User: The target is a CHRD domain-containing protein from Verrucomicrobiota: MKFRPVRFNSYLFMLVAAMLAACETTNPGGSTKAASNVATLRIHLETHADTLGLSRQITVGREPAQTFSVTAPVLSEESLAAARIWDGNPGEFAVHLQFDREGMRALEMLSMSYRGKRLAIGGQFPDPRWIGTVRMERRIADGTLLFRPDATREETEKMVRLLNNTVAKLKKYKD

The starting minibinder is: SDEEDDDIFIFMLIVFNKLAKKYNAAGKSGREISAEEFKEGFYKLAPQYKDVDPIDAFNKLKVFA

Predicted complex (target, then binder):
């Protein structure tokens, strides 16, 4: 069945939209409300600083802070299949990112073409932040990145939840 | 609602990524997409969201572009 599986949500949306139009004079474009339960993911490639302004200098981490120049994003949430917390040794945790087939191919190409370079990992959770780096010391063929986040465990649990919500919503538009 | 706001944000994200790829394709341009180009592309790709202000979304999404 394909009729409105979110019938109550659609009905509530129409009522809310009508009430907003009735309660205040706003332009049809209104201000965009903050997304609260989704995230973005942006992975950037380390590059040389340039004089044309095509690269950006960033700082990631705190002990030590790493400062380097990066390209535009080379991977994003559109290629993400899943995120999860990975518990390794006692008291340690990491973020595990699994990419889909297209992201897997891109990551393999990056790790072979730019061996020794860092990936900078950031996004909006919902506030923007840089959360870690990965140095590509060898070929990555399984479509995964594993890194220790610059975040507490509680913050990391939220980021992982939001990323998986984004993945689920993006899947609706791929079909 | 929060779900509708999230859905609108996801549409804007899809549009942003599609348009950014158009302008960042290898060998074509190093120029970043402008807010006006995003606005025009957004309304063409997501006409159901004509009441949403794409400039605010562009500024939020551009932070990591």
């Amino acid at each position: 069945m394909k009729f409105r599986p979110v019938r109550f949500n659609s009905y509530l949306f129409m009522l809310v939209a009508a009430m907003l139009a009735a309660c205040e004079t706003t332009n049809p474009g209104g201000s965009t409300k903050a997304a609260s339960n989704v995230a973005t993911l942006r992975i950037h490639l380390e590059t040389h600083a340039d004089t044309l302004g095509l690269s950006r200098q960033i700082t990631v981490g705190r002990e030590p802070a790493q400062t380097f120049s990066v390209t535009a994003p080379v991977l994003s949430e559109e290629s993400l299949a899943a995120a999860r917390i990975w518990d390794g040794n006692p008291g340690e945790f990491a973020v595990h990112l699994q990419f889909d087939r297209e992201g897997m191919r891109a990551l393999e190409m990056l790790s072979m073409s730019y061996r020794g370079k860092r990936l900078a990992i950031g996004g909006q959770f919902p506030d923007p932040r840089w959360i870690g780096t990965v140095r590509m010391e060898r070929r990555i063929a399984d479509g995964t990145l594993l890194f220790r986040p610059d975040a507490t465990r509680e913050e990391t649990e939220k980021m992982v939840r939001l990323l998986n919500n984004t993945v689920a919503k993006l899947k609706k538009y791929k079909d | 609602s929060d779900e509708e706001d999230d859905d609108i944000f996801i549409f804007m994200l899809i549009v942003f990524n599609k348009l950014a790829k158009k302008y960042n394709a290898a060998g074509k341009s190093g120029r970043e997409i402008s807010a006006e180009e995003f606005k025009e592309g957004f309304y063409k790709l997501a006409p159901q969201y004509k009441d949403v202000d794409p400039i605010d979304a562009f500024n939020k999404l551009k932070v990591f572009a």

Where do they meet?

Advisor: The target offers strands bearing Val38's neighbour Thr40, Arg42 and Trp130, nearby loops, and a helix bearing Lys169 and Tyr173. Structures and binding effects here are all computed, not measured. Replaced residues are the binder's, and their contact partners are the target's.

User: The first step puts arginine in place of Glu3, which grazes Lys169, and leucine in place of Ile10, which rests on Val38, Thr166, Lys169 and Tyr173. Is that a predicted upgrade?

Advisor: Yes, a large one, and this becomes the current lead. Leu10 lies against Lys169 and Tyr173, while Arg3 only grazes Lys169. The binder shifts, gaining a hydrogen bond from its Asp6 to Asn37 and a salt bridge from its Lys60 to Asp127. It may simply sit better.

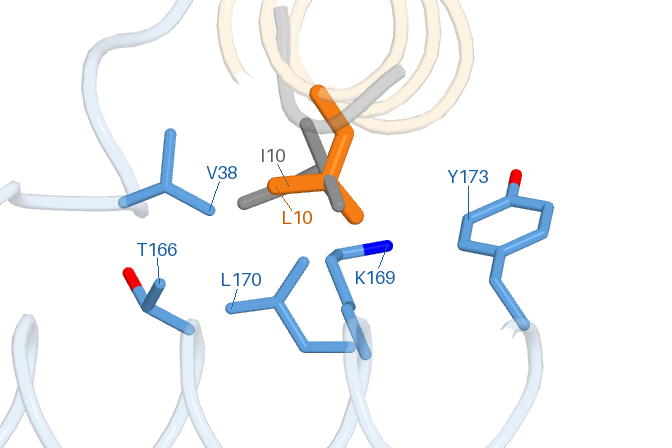
Leucine (orange) in place of Ile10 (gray), with target residues including Lys169 and Tyr173 in blue. Only one of the repeated predictions is pictured each time, with dashes for its possible hydrogen bonds; a bond that most other predictions lack is treated as absent in the text.

User: Take valine in place of Asp6, which hydrogen-bonds to Ser36 and Asn37, and leucine in place of Asp7, which pairs with Lys169. Does predicted binding match, exceed or fall short of the current lead's?

Advisor: It falls far short, with no reliable pose. Neither greasy side chain can make those polar bonds, though their effects are inseparable here.

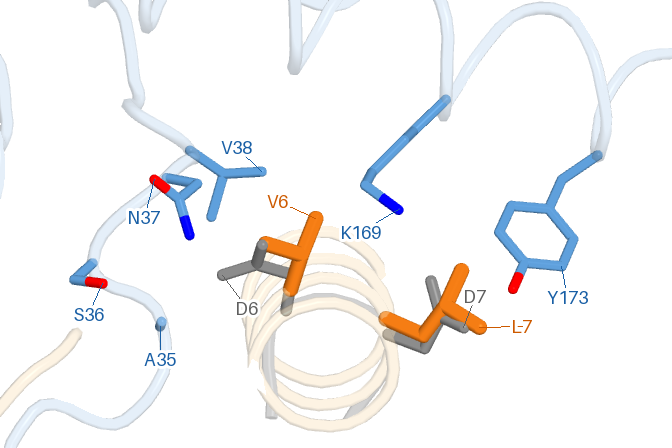
Valine and leucine in place of Asp6 and Asp7, overlaid on the earlier pose near Asn37 and Lys169.

User: True or false: arginine in place of both Glu32, which lacks steady contacts, and Ala65, which brushes His44, Arg56 and Pro73, wins in the predictions.

Advisor: False, it loses badly. Neither arginine finds a firm partner, and the binder's Phe64 loses its backbone bond to His44. Added positive charge may suit this arginine-rich surface poorly.

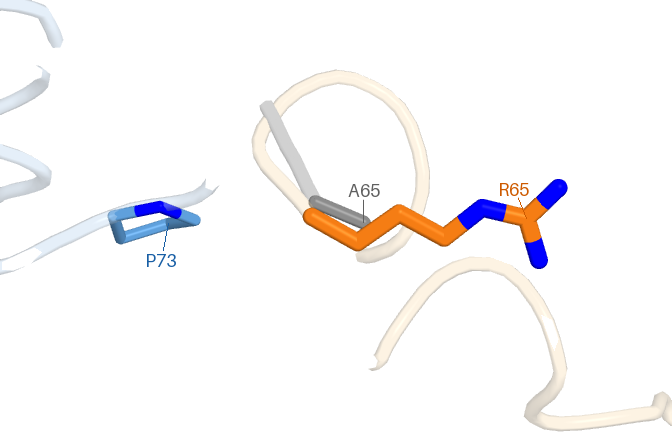
Arginine in place of Ala65, beside target Pro73.

User: Suppose histidine goes in place of Asp5, which leans on Ala34, and phenylalanine in place of the lightly touching Ala65. An upgrade?

Advisor: No, a large predicted downgrade. His5 makes only glancing contacts, Phe65 presses on Arg42 and Pro73, and the binder moves. Either ring could be disturbing the fit.

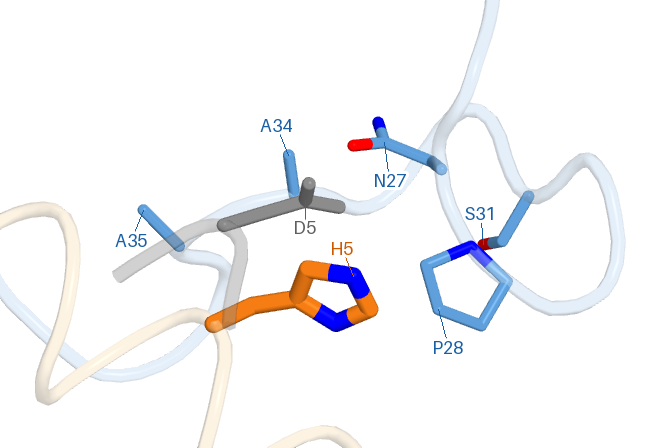
Histidine in place of Asp5, near target Pro28, Ala34 and Ala35.

User: How does the design compare with threonine in place of Phe9, which covers Ala35, Val38 and Thr40, and tyrosine in place of Phe11, which meets Tyr173?

Advisor: Predicted binding falls short. Tyr11 still meets Tyr173, but Thr9 reaches only Val38, so lost nonpolar coverage is the likelier cause.

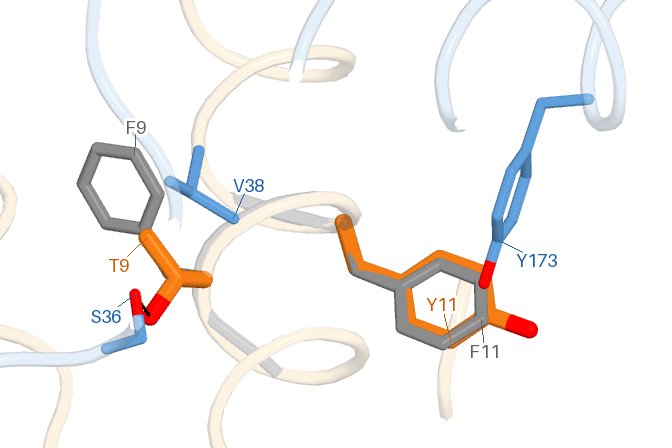
Threonine and tyrosine in place of Phe9 and Phe11, near target Val38 and Tyr173, with the old binder overlaid.

User: True or false: aspartate in place of Lys60, which pairs with Asp127 and touches Pro128, outperforms the current lead.

Advisor: False, they tie in the predictions. Asp60 keeps the Pro128 contact without the salt bridge, which apparently contributes little.

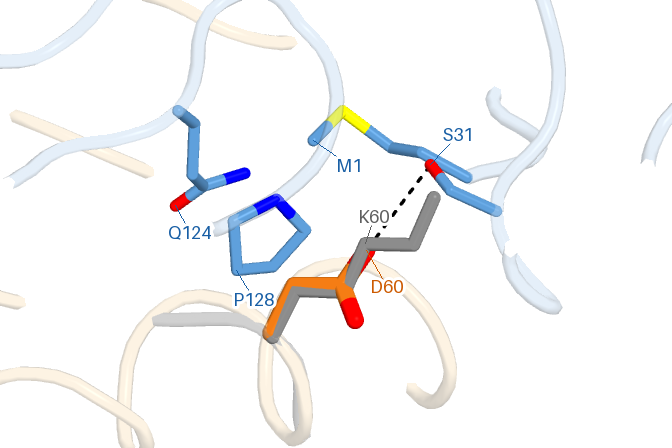
Aspartate in place of Lys60, near target Gln124 and Pro128, with the old binder overlaid.

User: Would arginine in place of Phe9, on that Ala35, Val38 and Thr40 patch, be an upgrade?

Advisor: No, a steep predicted downgrade. Like threonine, arginine keeps only Val38, and the binder's Asp6 again displaces Asp7 as the partner of Lys169. The patch seems to want a broad hydrophobic side chain.

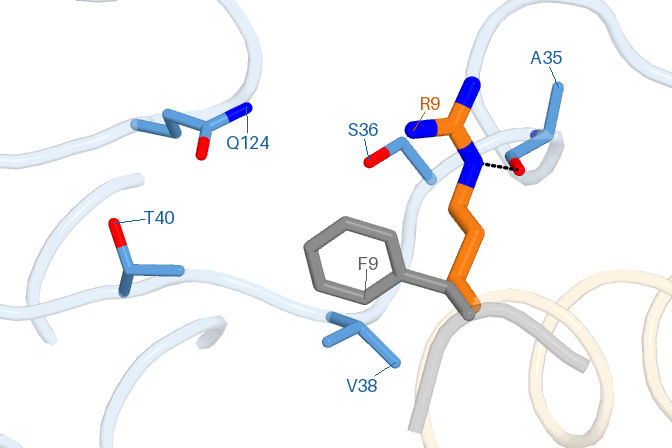
Arginine in place of Phe9, near target Ala35, Val38 and Thr40.

User: Next is glutamine in place of Arg31, which bonds to Gly53's backbone and lies against Arg56, with isoleucine in place of Leu61, which skims Thr40, Arg42 and Gln124. Better, level or worse?

Advisor: Worse, as modelled. Gln31 removes a like-charge pairing but loses the hydrogen bond and hardly reaches Arg56, while Ile61 leaves Thr40. Either could be responsible.

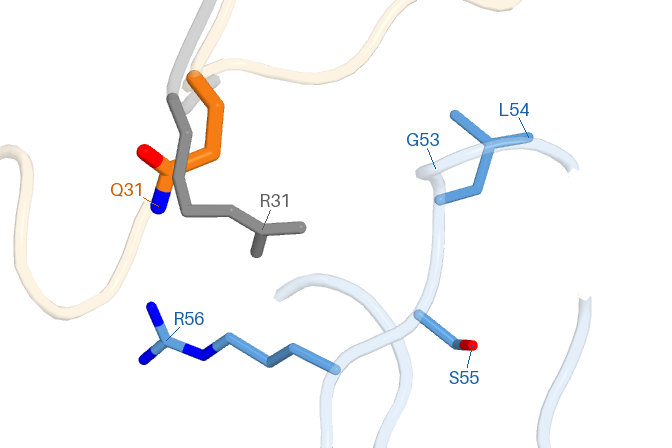
Glutamine in place of Arg31, near target Gly53 and Arg56.

User: Asn17 hydrogen-bonds to Arg42 and Glu77. Phe64 nestles among Arg42, Gly122, Gly123, Pro128, Arg129 and Trp130. True or false: glutamate in place of Asn17 with tryptophan in place of Phe64 comes out ahead.

Advisor: False, it is predicted far behind. Glu17 pairs with Arg42 but brings negative charge beside Glu77 and Glu78. Trp64 occupies the same pocket without the His44 backbone bond. Repulsion, crowding or both may be at work.

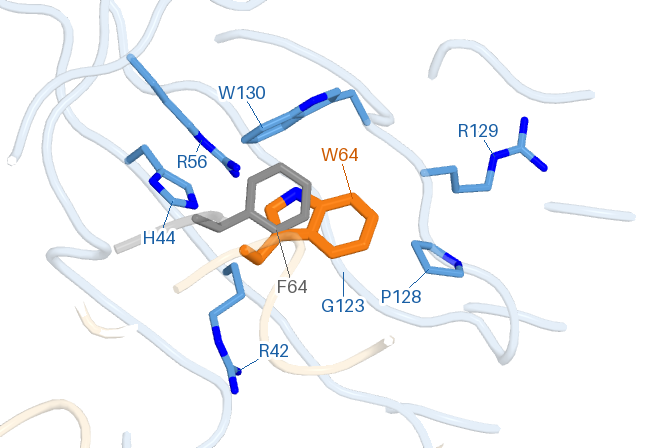
Tryptophan in place of Phe64, among target Arg42, His44, Pro128 and Trp130.

User: Would glutamate in place of Asp7, the partner of Lys169, be an upgrade?

Advisor: No, the prediction is more of a wash. The pose shifts and the longer Glu7 hydrogen-bonds to Tyr173 instead, perhaps an even trade.

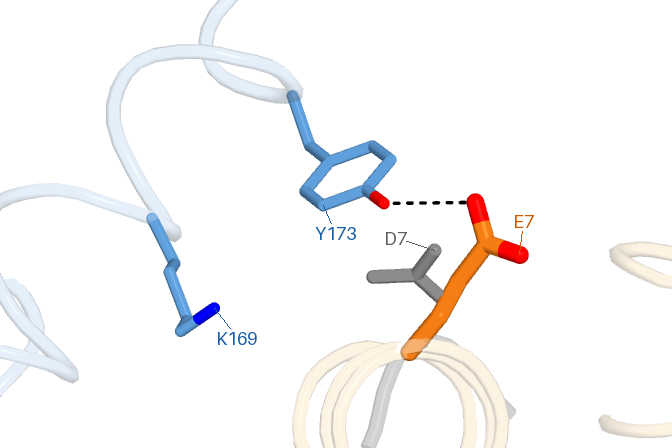
Glutamate in place of Asp7, near target Lys169 and Tyr173.

User: Does restoring glutamate in place of Arg3, which grazes Lys169, retain, raise or lower predicted binding?

Advisor: It retains it. Glu3 is just as peripheral, which points to Leu10 as the source of the first step's gain.

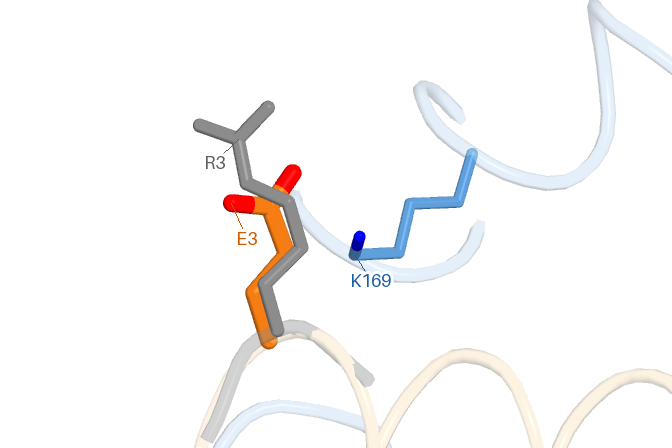
Glutamate in place of Arg3, near target Lys169.

User: True or false: glutamate in place of both Lys50, which has no steady partner, and Ala65, which brushes Pro73 and others, beats the current lead.

Advisor: False, a predicted tie. Glu50 stays unengaged and Glu65 rests on Pro73. The His44 backbone bond goes here too, so its loss alone probably doesn't explain the earlier drops.

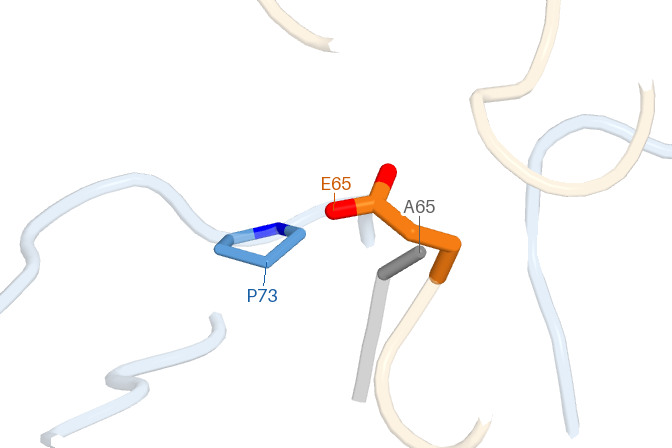
Glutamate in place of Ala65, beside target Pro73.

User: Suppose glutamine goes in place of Asp7, paired with Lys169, and tyrosine in place of Phe11, against Tyr173. An upgrade?

Advisor: No, about even in the predictions. Gln7 just brushes Tyr173, and Tyr11 keeps its ring contact. The salt bridge looks dispensable, and tyrosine's acceptability further implicates Thr9 earlier.

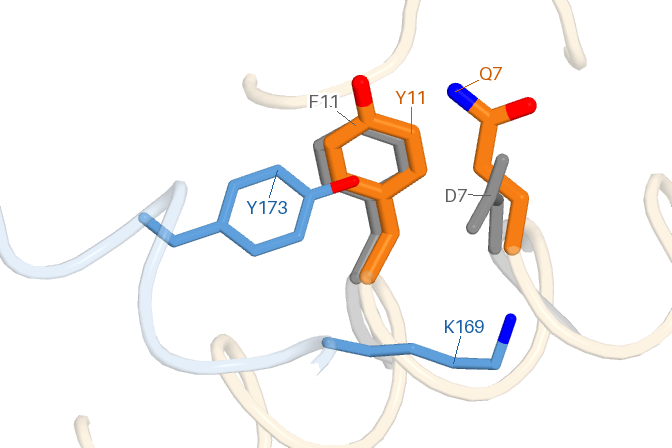
Glutamine and tyrosine in place of Asp7 and Phe11, near target Lys169 and Tyr173.

User: Where does the design land with alanine in place of Arg3, grazing Lys169, and threonine in place of Leu61, skimming Thr40, Arg42 and Gln124?

Advisor: Far short in predicted binding. The binder shifts, with Ala3 still grazing Lys169 and Thr61 brushing only Gln124. Since position 3 tolerates either charge, threonine is the stronger suspect.

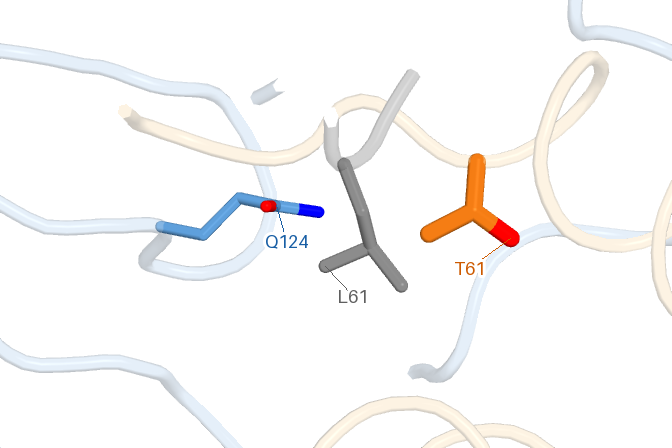
Threonine in place of Leu61, near target Gln124, with the old binder overlaid.

User: True or false: leucine in place of Phe64, in the pocket between Arg42 and Trp130, outperforms the current lead.

Advisor: True, it is predicted to bind better and becomes the current lead. Leu64 gives up Arg129 but keeps the other pocket contacts and the His44 bond, and the binder's Ala65 gains a backbone bond to Arg56. A smaller side chain may let the helix end settle closer.

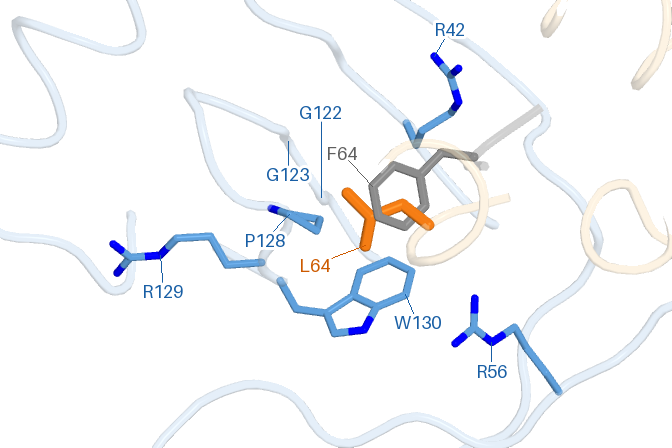
Leucine in place of Phe64, among target Arg42, Arg56, Pro128 and Trp130.

User: Would valine in place of Leu61, with its light touch on Thr40, Arg42 and Gln124, be an upgrade?

Advisor: No, a large predicted downgrade. Val61 leaves Thr40, the pose shifts, and the binder's Lys60 loses Asp127 and Pro128. Valine, threonine and isoleucine all branch near the backbone, which helices disfavor, so leucine may help hold this helix in position.

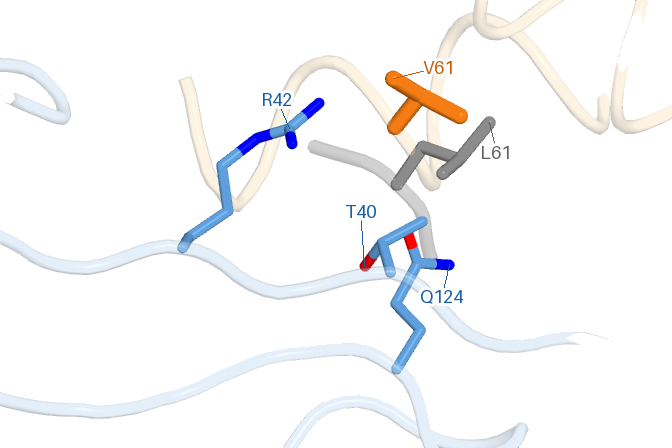
Valine in place of Leu61, near target Thr40, Arg42 and Gln124.

User: Does tryptophan in place of Leu45, which has no steady target contact, match, exceed or trail the current lead?

Advisor: It matches it in the predictions. Trp45 finds no lasting partner either, probably because this second helix lies outside the main interface.

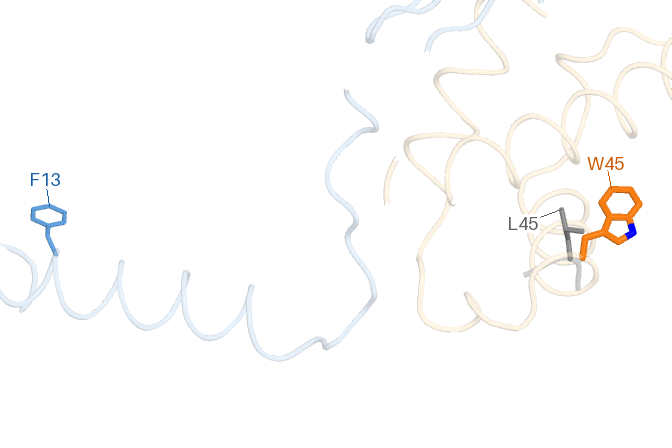
Tryptophan in place of Leu45, with target Phe13.

User: Which design is best overall, and what does this target want?

Advisor: The best carries Arg3, Leu10 and Leu64, and is predicted to bind far better than the start: SDREDDDIFLFMLIVFNKLAKKYNAAGKSGREISAEEFKEGFYKLAPQYKDVDPIDAFNKLKVLA

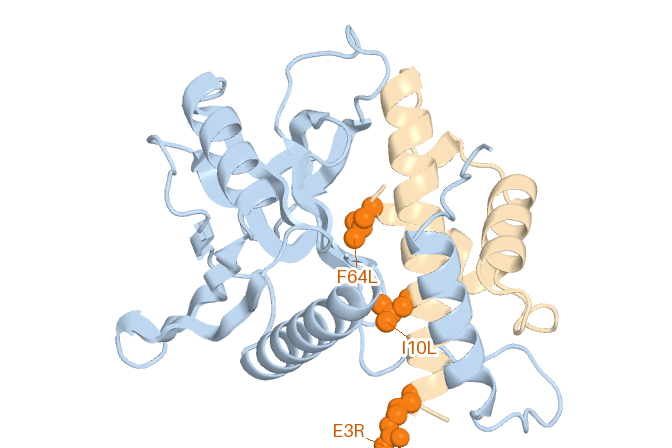
The final complex, with the target pale blue, the binder pale orange and changed side chains as orange spheres.

The predictions favor a binder whose first and third helices carry hydrophobic side chains of fitting shape: Phe9 over the target's Val38 and Thr40, Leu10 against its Lys169, an aromatic at 11 against its Tyr173, Leu64 beside its Trp130, and Leu61 despite its light contacts. They also support keeping the binder's hydrogen-bonding Asp6 and Asn17, though neither is replaced alone. Positions 3, 7, 45 and 60 tolerate the single replacements tried.

They argue against polar residues at 9 and branching near the backbone at 61. Less certainly, avoid making both 6 and 7 greasy, an acid at 17, tryptophan at 64, and arginine or phenylalanine at 65.